The target was the coenzyme Q-binding protein COQ10 START domain-containing protein from Actinomycetota.

Target sequence: MPLIEETINVQMSTVELFPIISDFEKYPDMMADVKKVTILERGAGYTVSEWINEIDGRVIKWVEKDLIKPEENRIDFEQVKGDLKTFEGFWQLDEAGDDTKITFSISFEFGIPMLAPLLHPLLSKKLRENMKQMLADIKIKAEGQVAGIVE

Starting minibinder sequence: GLEEKAKEVKRAIKDVKALIKKYTAKAEAAEAELLISGGGDPALQKKFDSLENNVRNIKFMLSLLEEFYERVVARIANGETIDPDEEEEAAEQ

A model of the two together, with the target as the first chain:
């Protein structure tokens, strides 16, 4: 079961950054690869949402449940419906002086074990590039708000 | 090498296409059951949704394999012989 983990440093406090990371409906406004996010259900400490992303020219749709844990600066998520057998991960924000280190982690699996060795490297490469881009987009948005330059 | 990888991927593509045909037929049968029921039975809706998801999952796998096959064939045409998996293993050593 492949695990992909990416980190970035953002010049913003965790208190200010966590609301940005957890506001999924704003992702299409700041991330080129996220096309639409629709909240299907909100509850105490969780959301269920439909995501439409574009990766390498392909539209990918899934439904995701997110457990939002502000006291831990953490969001745990899992696919409820989508293209993979499993797709789950987390966002973790850690204080780094006045800055924040974001850890974004995804693990996944295909439903056909015989094909997994062929498919794991292919999808891992695509996901890693997408995750890096999402983190970079968050960094630009967040640091623009601190500097008052980006709207 | 790359020739062996190309054959492996081509065989996988054939197998995946057969699975798509199989699960598409199952999803069509489940859709017919749902329509006959009037569309309100949660168990039949769940069965159909699950089969639709299976078809979508398998089609996604096919798209990845076809893209990879095209890349392997292009590398062979360019005179390369080293399998991408062997390159990754060597880089890790």
């Amino acid at each position: 079961m492949p695990l992909i983990e990416e980190t970035i440093n953002v010049q913003m406090s965790t208190v200010e950054l966590f609301p940005i990371i957890s506001d999924f409906e704003k992702y299409p406004d700041m991330m080129a690869d996220v096309k639409k996010v629709t909240i299907l259900e909100r509850g105490a400490g969780y959301t269920v949402s439909e995501w439409i992303n574009e990766i390498d020219g392909r539209v990918i749709k899934w439904v995701e449940k997110d457990l939002i844990k502000p006291e831990e600066n953490r969001i745990d998520f899992e696919q409820v419906k989508g293209d993979l057998k499993t797709f789950e991960g987390f966002w973790q924000l850690d204080e780094a002086g006045d800055d924040t280190k974001i850890t974004f982690s995804i693990s996944f699996e295909f439903g056909i074990p015989m094909l997994a060795p062929l498919l794991h490297p292919l999808l891992s490469k695509k996901l890693r590039e997408n995750m890096k881009q999402m983190l970079a987009d968050i960094k630009i948005k967040a640091e623009g708000q601190v500097a008052g330059i980006v709207e | 090498g790359l020739e062996e990888k190309a054959k492996e991927v081509k065989r996988a593509i054939k197998d995946v296409k057969a699975l798509i045909k199989k699960y598409t037929a199952k999803a069509e049968a489940a859709e017919a059951e749902l329509l006959i029921s009037g569309g309100g039975d949660p168990a039949l809706q769940k069965k159909f949704d699950s089969l639709e998801n299976n078809v979508r999952n398998i089609k996604f796998m096919l798209s990845l394999l076809e893209e990879f096959y095209e890349r392997v064939v292009a590398r062979i045409a360019n005179g390369e012989t080293i399998d991408p998996d062997e390159e990754e293993e060597a880089a890790e050593q």

All structures and binding outcomes described here were computed rather than measured.

## Step 1: Val16Thr

Val16, in the binder's first helix, rested against target Leu115. Its replacement by threonine was predicted to be highly beneficial for binding, and the variant became the current lead. Thr16 only grazed Leu115, but binder Val9, Leu19 and Met61 gained contacts with target Leu118, Ile112 and Leu115, respectively. The benefit may therefore have come from the way the surrounding interface settled.

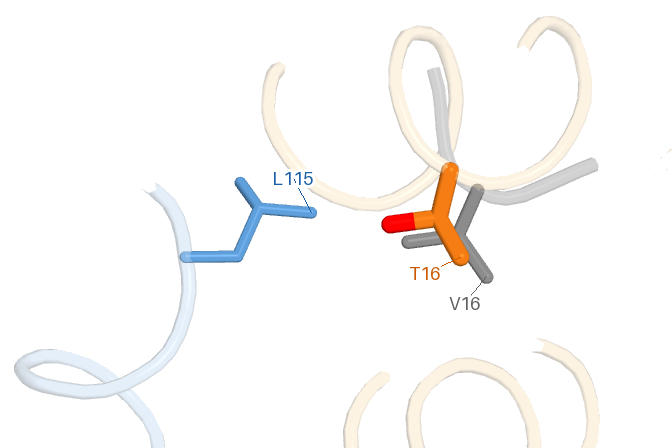
Val16Thr beside target Leu115, with the old side chain in gray, the new one in orange and the target in blue. The close-ups each come from a single predicted structure, whose polar contacts are dashed; the description keeps to bonds found in a majority of the models.

## Step 2: Met61Asp and Glu92Leu

Binder Met61, in helix 2, lay against target Phe110, Ile112, Leu115 and Leu119, while Glu92, in helix 3, had no lasting target contact. By the model's reckoning, the double variant was a stronger binder than the current lead, and both replacements were kept.

Asp61 touched target Phe110, Gly111, Leu115 and Leu119 and formed hydrogen bonds to the backbone of Gly111 and Ile112. A carboxylate is a good partner for exposed backbone NH groups in a loop, which suggests a reason for the gain. Binder Leu92 made no steady contact, but neither replacement was tested alone.

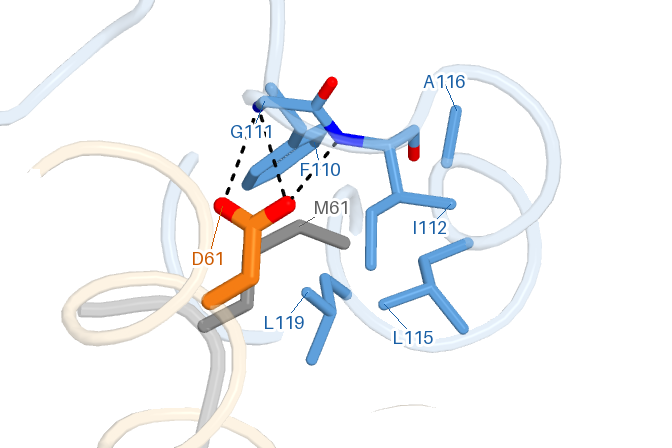
Met61Asp with target Phe110, Gly111, Ile112, Leu115 and Leu119.

## Step 3: Asp61His

Histidine replaced binder Asp61, the hydrogen-bonding partner of target Gly111 and Ile112. The variant was expected to bind far less avidly than the current lead, so aspartate stayed. His61 still met the nearby hydrophobic residues and bonded to Gly111, but the bond to Ile112 was gone. A bulkier, mostly neutral ring probably could not engage this loop as a compact carboxylate did.

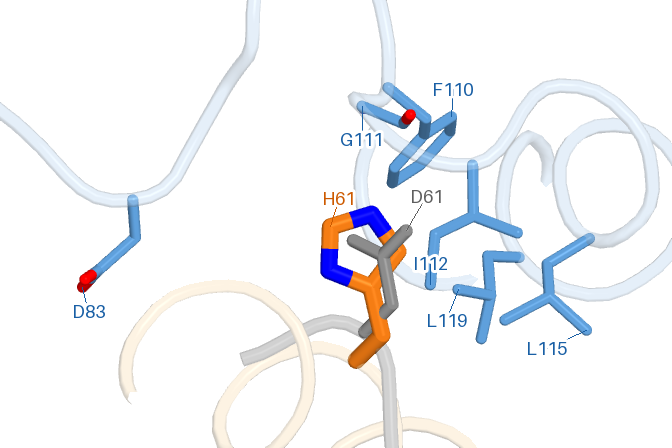
Asp61His with target Asp83, Phe110, Gly111 and Ile112.

## Step 4: Phe68Leu

Phe68, in binder helix 2, leaned on target Leu118 and was changed to leucine. Set against the current lead, the variant was predicted to bind more tightly, and it was carried forward. Leu68 preserved that contact, while binder Glu67 reached target Leu122 and binder Asp85 reached target Pro121. The smaller hydrophobic side chain may have let the binder sit closer to this target helix.

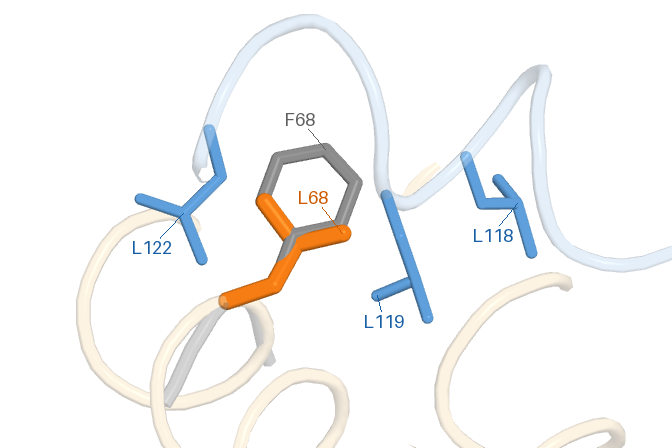
Phe68Leu with target Leu118, Leu119 and Leu122.

## Step 5: Asp61Phe and Glu88Asp

This step altered binder Asp61, bonded to the target's Gly111–Ile112 backbone, and Glu88, a helix 3 residue without a steady target partner. The pair was computed to be strongly detrimental to binding and was dropped. Phe61 lay against target Phe110, Ile112 and Leu115 without hydrogen bonding, and Asp88 remained unengaged. Loss of the loop bonds was the likelier cause, although the replacements were not separated.

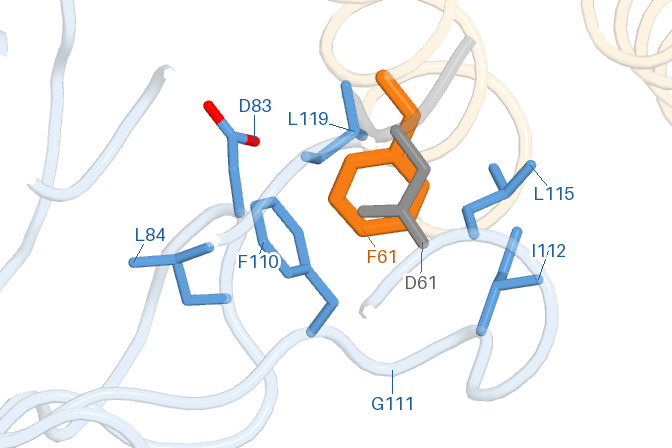
Asp61Phe with target Phe110, Gly111, Ile112 and Leu115.

## Step 6: Leu65Ala and Glu67Ala

In binder helix 2, Leu65 contacted target Leu115 and Leu119. Its neighbor Glu67 formed salt bridges with target Arg58 and Lys126, touched Leu122 and lay near the like-charged Asp56. With both shortened to alanine, the model rated the variant a much weaker binder than the current lead, and it was set aside.

Ala65 scarcely reached target Leu119, and Ala67 only brushed Arg58. The salt bridge from binder Arg71 to target Asp56 also disappeared. Lost hydrophobic packing and lost charge pairing could each have contributed, in unknown shares.

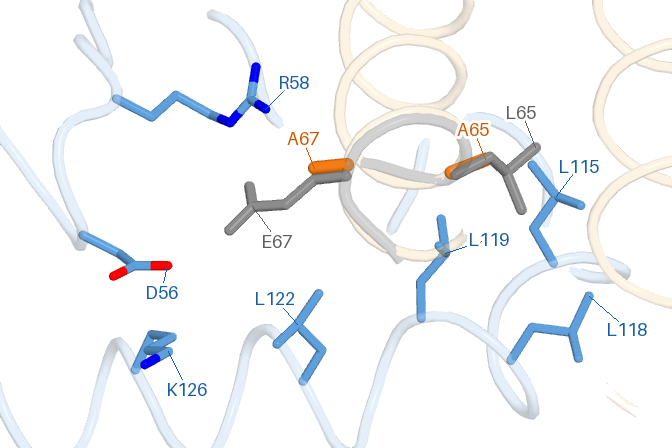
Leu65Ala and Glu67Ala with target Arg58, Leu115, Leu119, Leu122 and Lys126.

## Step 7: Asn57Trp

Asn57, in binder helix 2, bonded to the backbone of target Gly82, Asp83 and Leu84 and touched Lys85. The tryptophan variant was expected to bind about as avidly as the current lead, which was retained. Trp57 kept the bonds to Gly82 and Leu84 and lay across Asp83, Leu84 and Lys85. Its broader packing may have offset the missing bond.

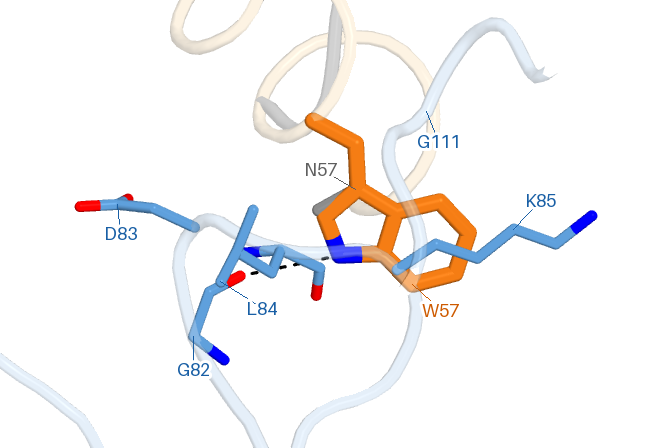
Asn57Trp with target Gly82, Asp83, Leu84 and Lys85.

## Step 8: Ser63Ala

Alanine replaced binder Ser63, a helix 2 residue hydrogen-bonded to target Arg58. Compared with the current lead, the variant was predicted to bind about the same, and it was not adopted. Ala63 hardly touched Arg58, suggesting that the serine's bonding added little, perhaps because water could serve equally well.

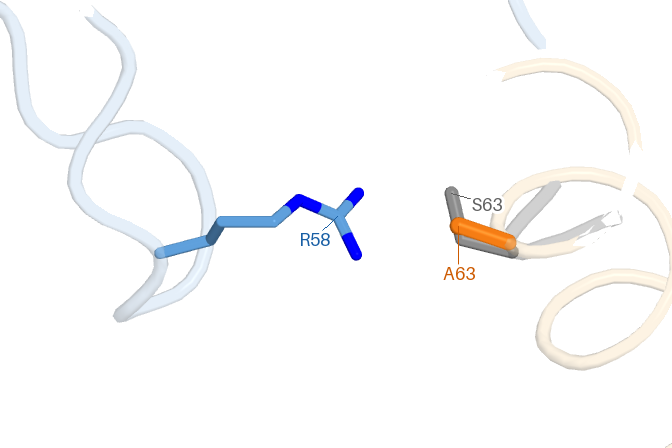
Ser63Ala beside target Arg58.

## Step 9: Arg71Ile

Arg71, in binder helix 2, formed a salt bridge with target Asp56 and touched Leu122, but also sat near the positive Lys126. For predicted binding, isoleucine was essentially neutral, and arginine stayed. Ile71 made only a glancing contact with Leu122. Removing an attraction and a repulsion together may have left the balance unchanged.

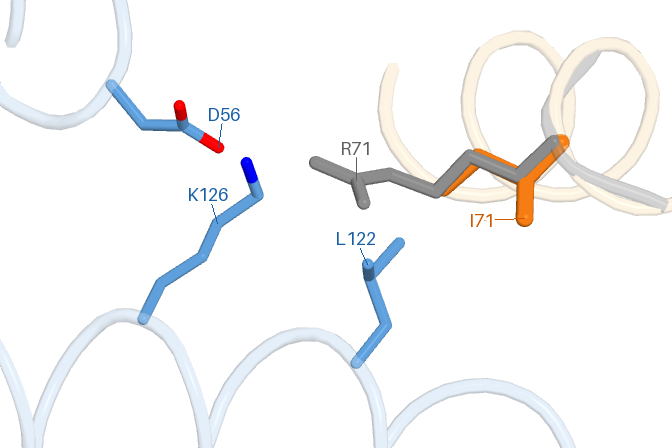
Arg71Ile with target Asp56, Leu122 and Lys126.

## Step 10: Asp85Tyr

Asp85, in binder helix 3, rested on target Pro121. By the model's reckoning, the tyrosine variant was about as good a binder as the current lead, and it was not kept. Tyr85 met the same proline. Aromatic rings often pack well against proline, but here the larger side chain found no further partners.

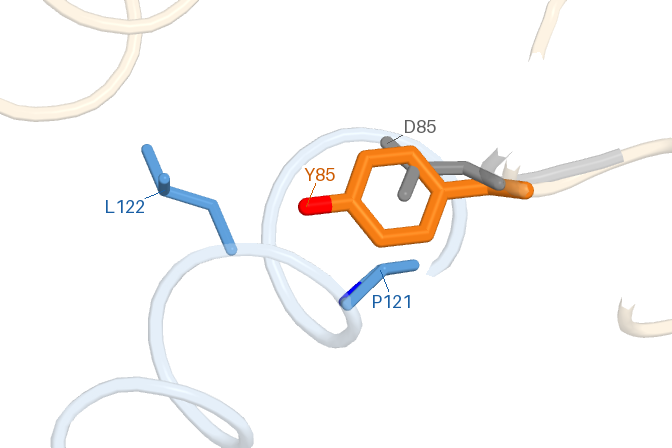
Asp85Tyr with target Pro121 and Leu122.

## Step 11: Asp61Tyr and Leu68Val

Binder Asp61 held the backbone of target Gly111 and Ile112, and binder Leu68 touched target Leu118. With tyrosine and valine in their places, the binder was expected to bind less avidly than the current lead, so neither was retained.

Tyr61 bonded to the backbone of target Asp83 and Gly111, but not Ile112, while Val68 contacted target Leu122 instead of Leu118. As with histidine and phenylalanine, the missing Ile112 bond was a plausible cause, although the valine's effect was not isolated.

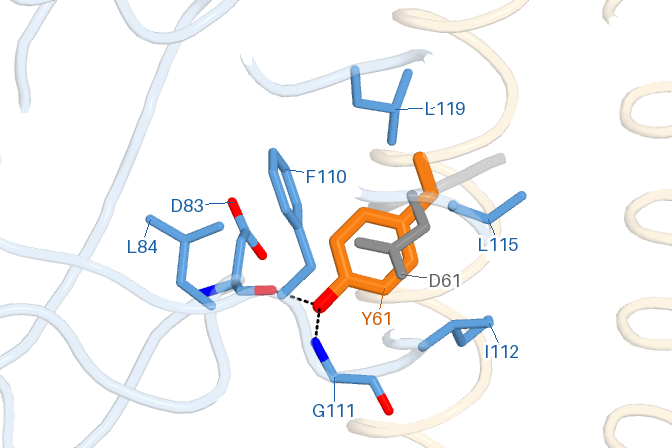
Asp61Tyr with target Asp83, Phe110, Gly111 and Ile112.

## Step 12: Asp85Glu

Binder Asp85, which touched target Pro121, was lengthened to glutamate. Variant and current lead were predicted to bind about equally, and the lead stood. Glu85 had no persistent target contact, implying that the contact with Pro121 was dispensable.

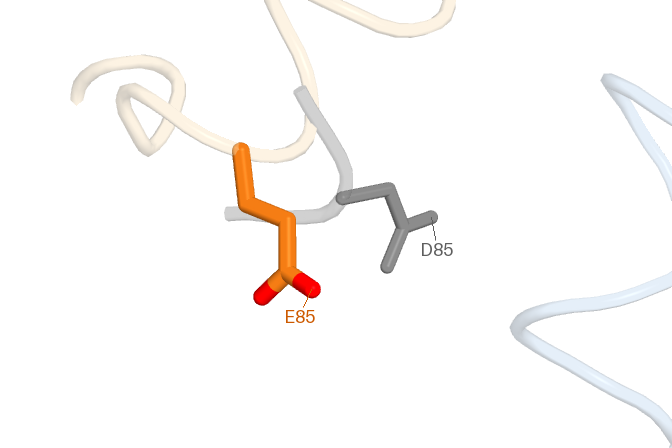
Asp85Glu, with the old binder laid onto the new pose and no target residue close enough to draw.

## Step 13: Asn57Gln

Glutamine replaced binder Asn57, which bonded to the target backbone from Gly82 to Leu84. The computed effect on binding was roughly neutral, and asparagine remained. Like tryptophan, Gln57 bonded to Gly82 and Leu84 and pressed against Asp83 and Leu84. This target loop apparently accepted hydrogen-bonding side chains of quite different sizes.

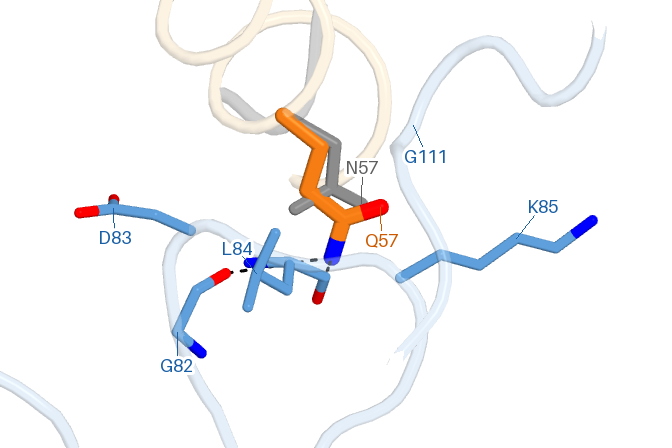
Asn57Gln with target Gly82, Asp83, Leu84 and Lys85.

## Step 14: Lys22Glu

Lys22, in binder helix 1, had no stable contact with the target. The model judged the glutamate variant about as good a binder as the current lead, which stayed in place. Glu22 likewise found no partner, so the charge reversal was probably too distant to matter.

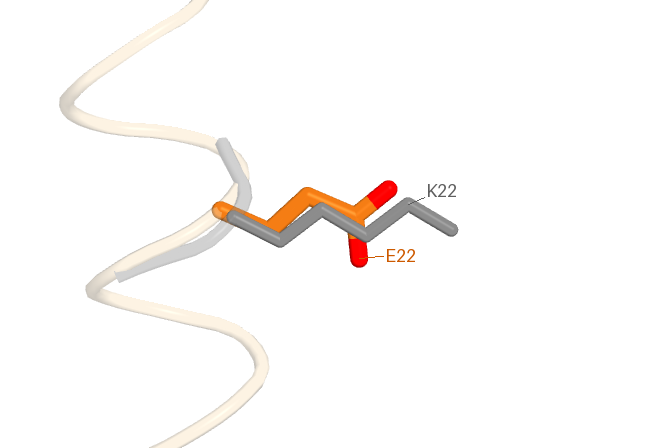
Lys22Glu, with no target residue near enough to be shown.

## Step 15: Glu8Tyr

Glu8, in binder helix 1, lay against target Leu118. With tyrosine there, the binder was expected to bind about as avidly as the current lead, and the replacement was not taken up. Tyr8 kept the Leu118 contact and binder Val9 joined it, but binder Asp61 lost touch with target Leu115. These small changes may have cancelled out.

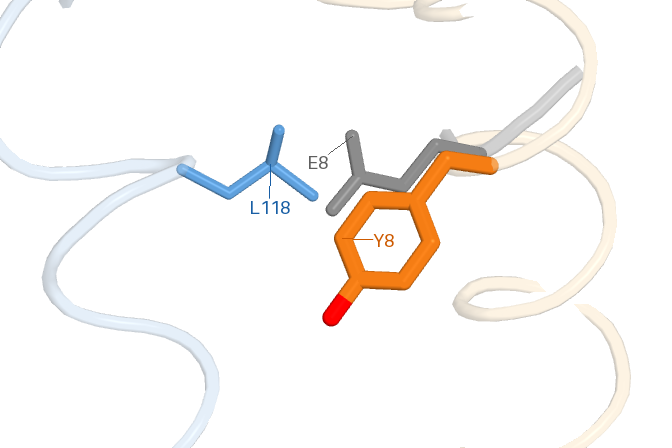
Glu8Tyr beside target Leu118.

## The best design and what the target favors

The best design was the lead from step 4, carrying Val16Thr, Met61Asp, Phe68Leu and Glu92Leu. It was predicted to bind far better than the starting design, and its interface was modelled with confidence.

Final sequence: GLEEKAKEVKRAIKDTKALIKKYTAKAEAAEAELLISGGGDPALQKKFDSLENNVRNIKFDLSLLEELYERVVARIANGETIDPDEEEEAALQ

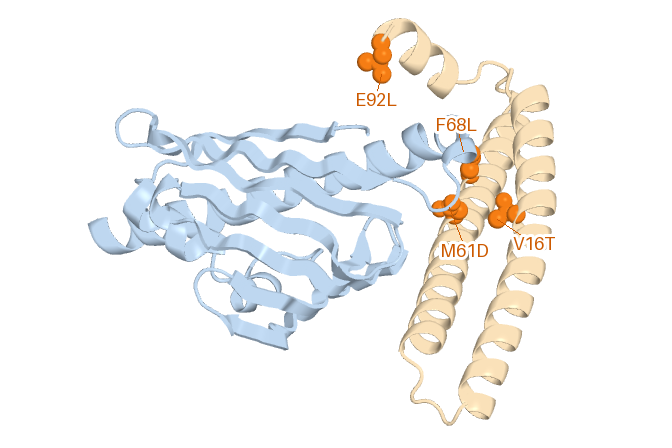
The whole final complex, with the target in pale blue, the binder in pale orange and side chains that differ from the start as orange spheres.

The predictions favored an interface carried by binder helix 2, with aspartate at position 61 bonding to the backbone of target Gly111 and Ile112. They also favored keeping a hydrophobic Leu65 against target Leu115 and Leu119, together with an acidic Glu67 paired with target Arg58 and Lys126. Leucine was preferred to phenylalanine at binder position 68, and threonine to valine at position 16 in helix 1.

Binder position 57 accepted asparagine, glutamine or tryptophan, all able to bond to the target's Gly82–Leu84 loop, and positions 8, 22, 63, 71 and 85 tolerated the replacements tried. The predictions argued against placing a ring at position 61 and against trimming positions 65 and 67 together to alanine.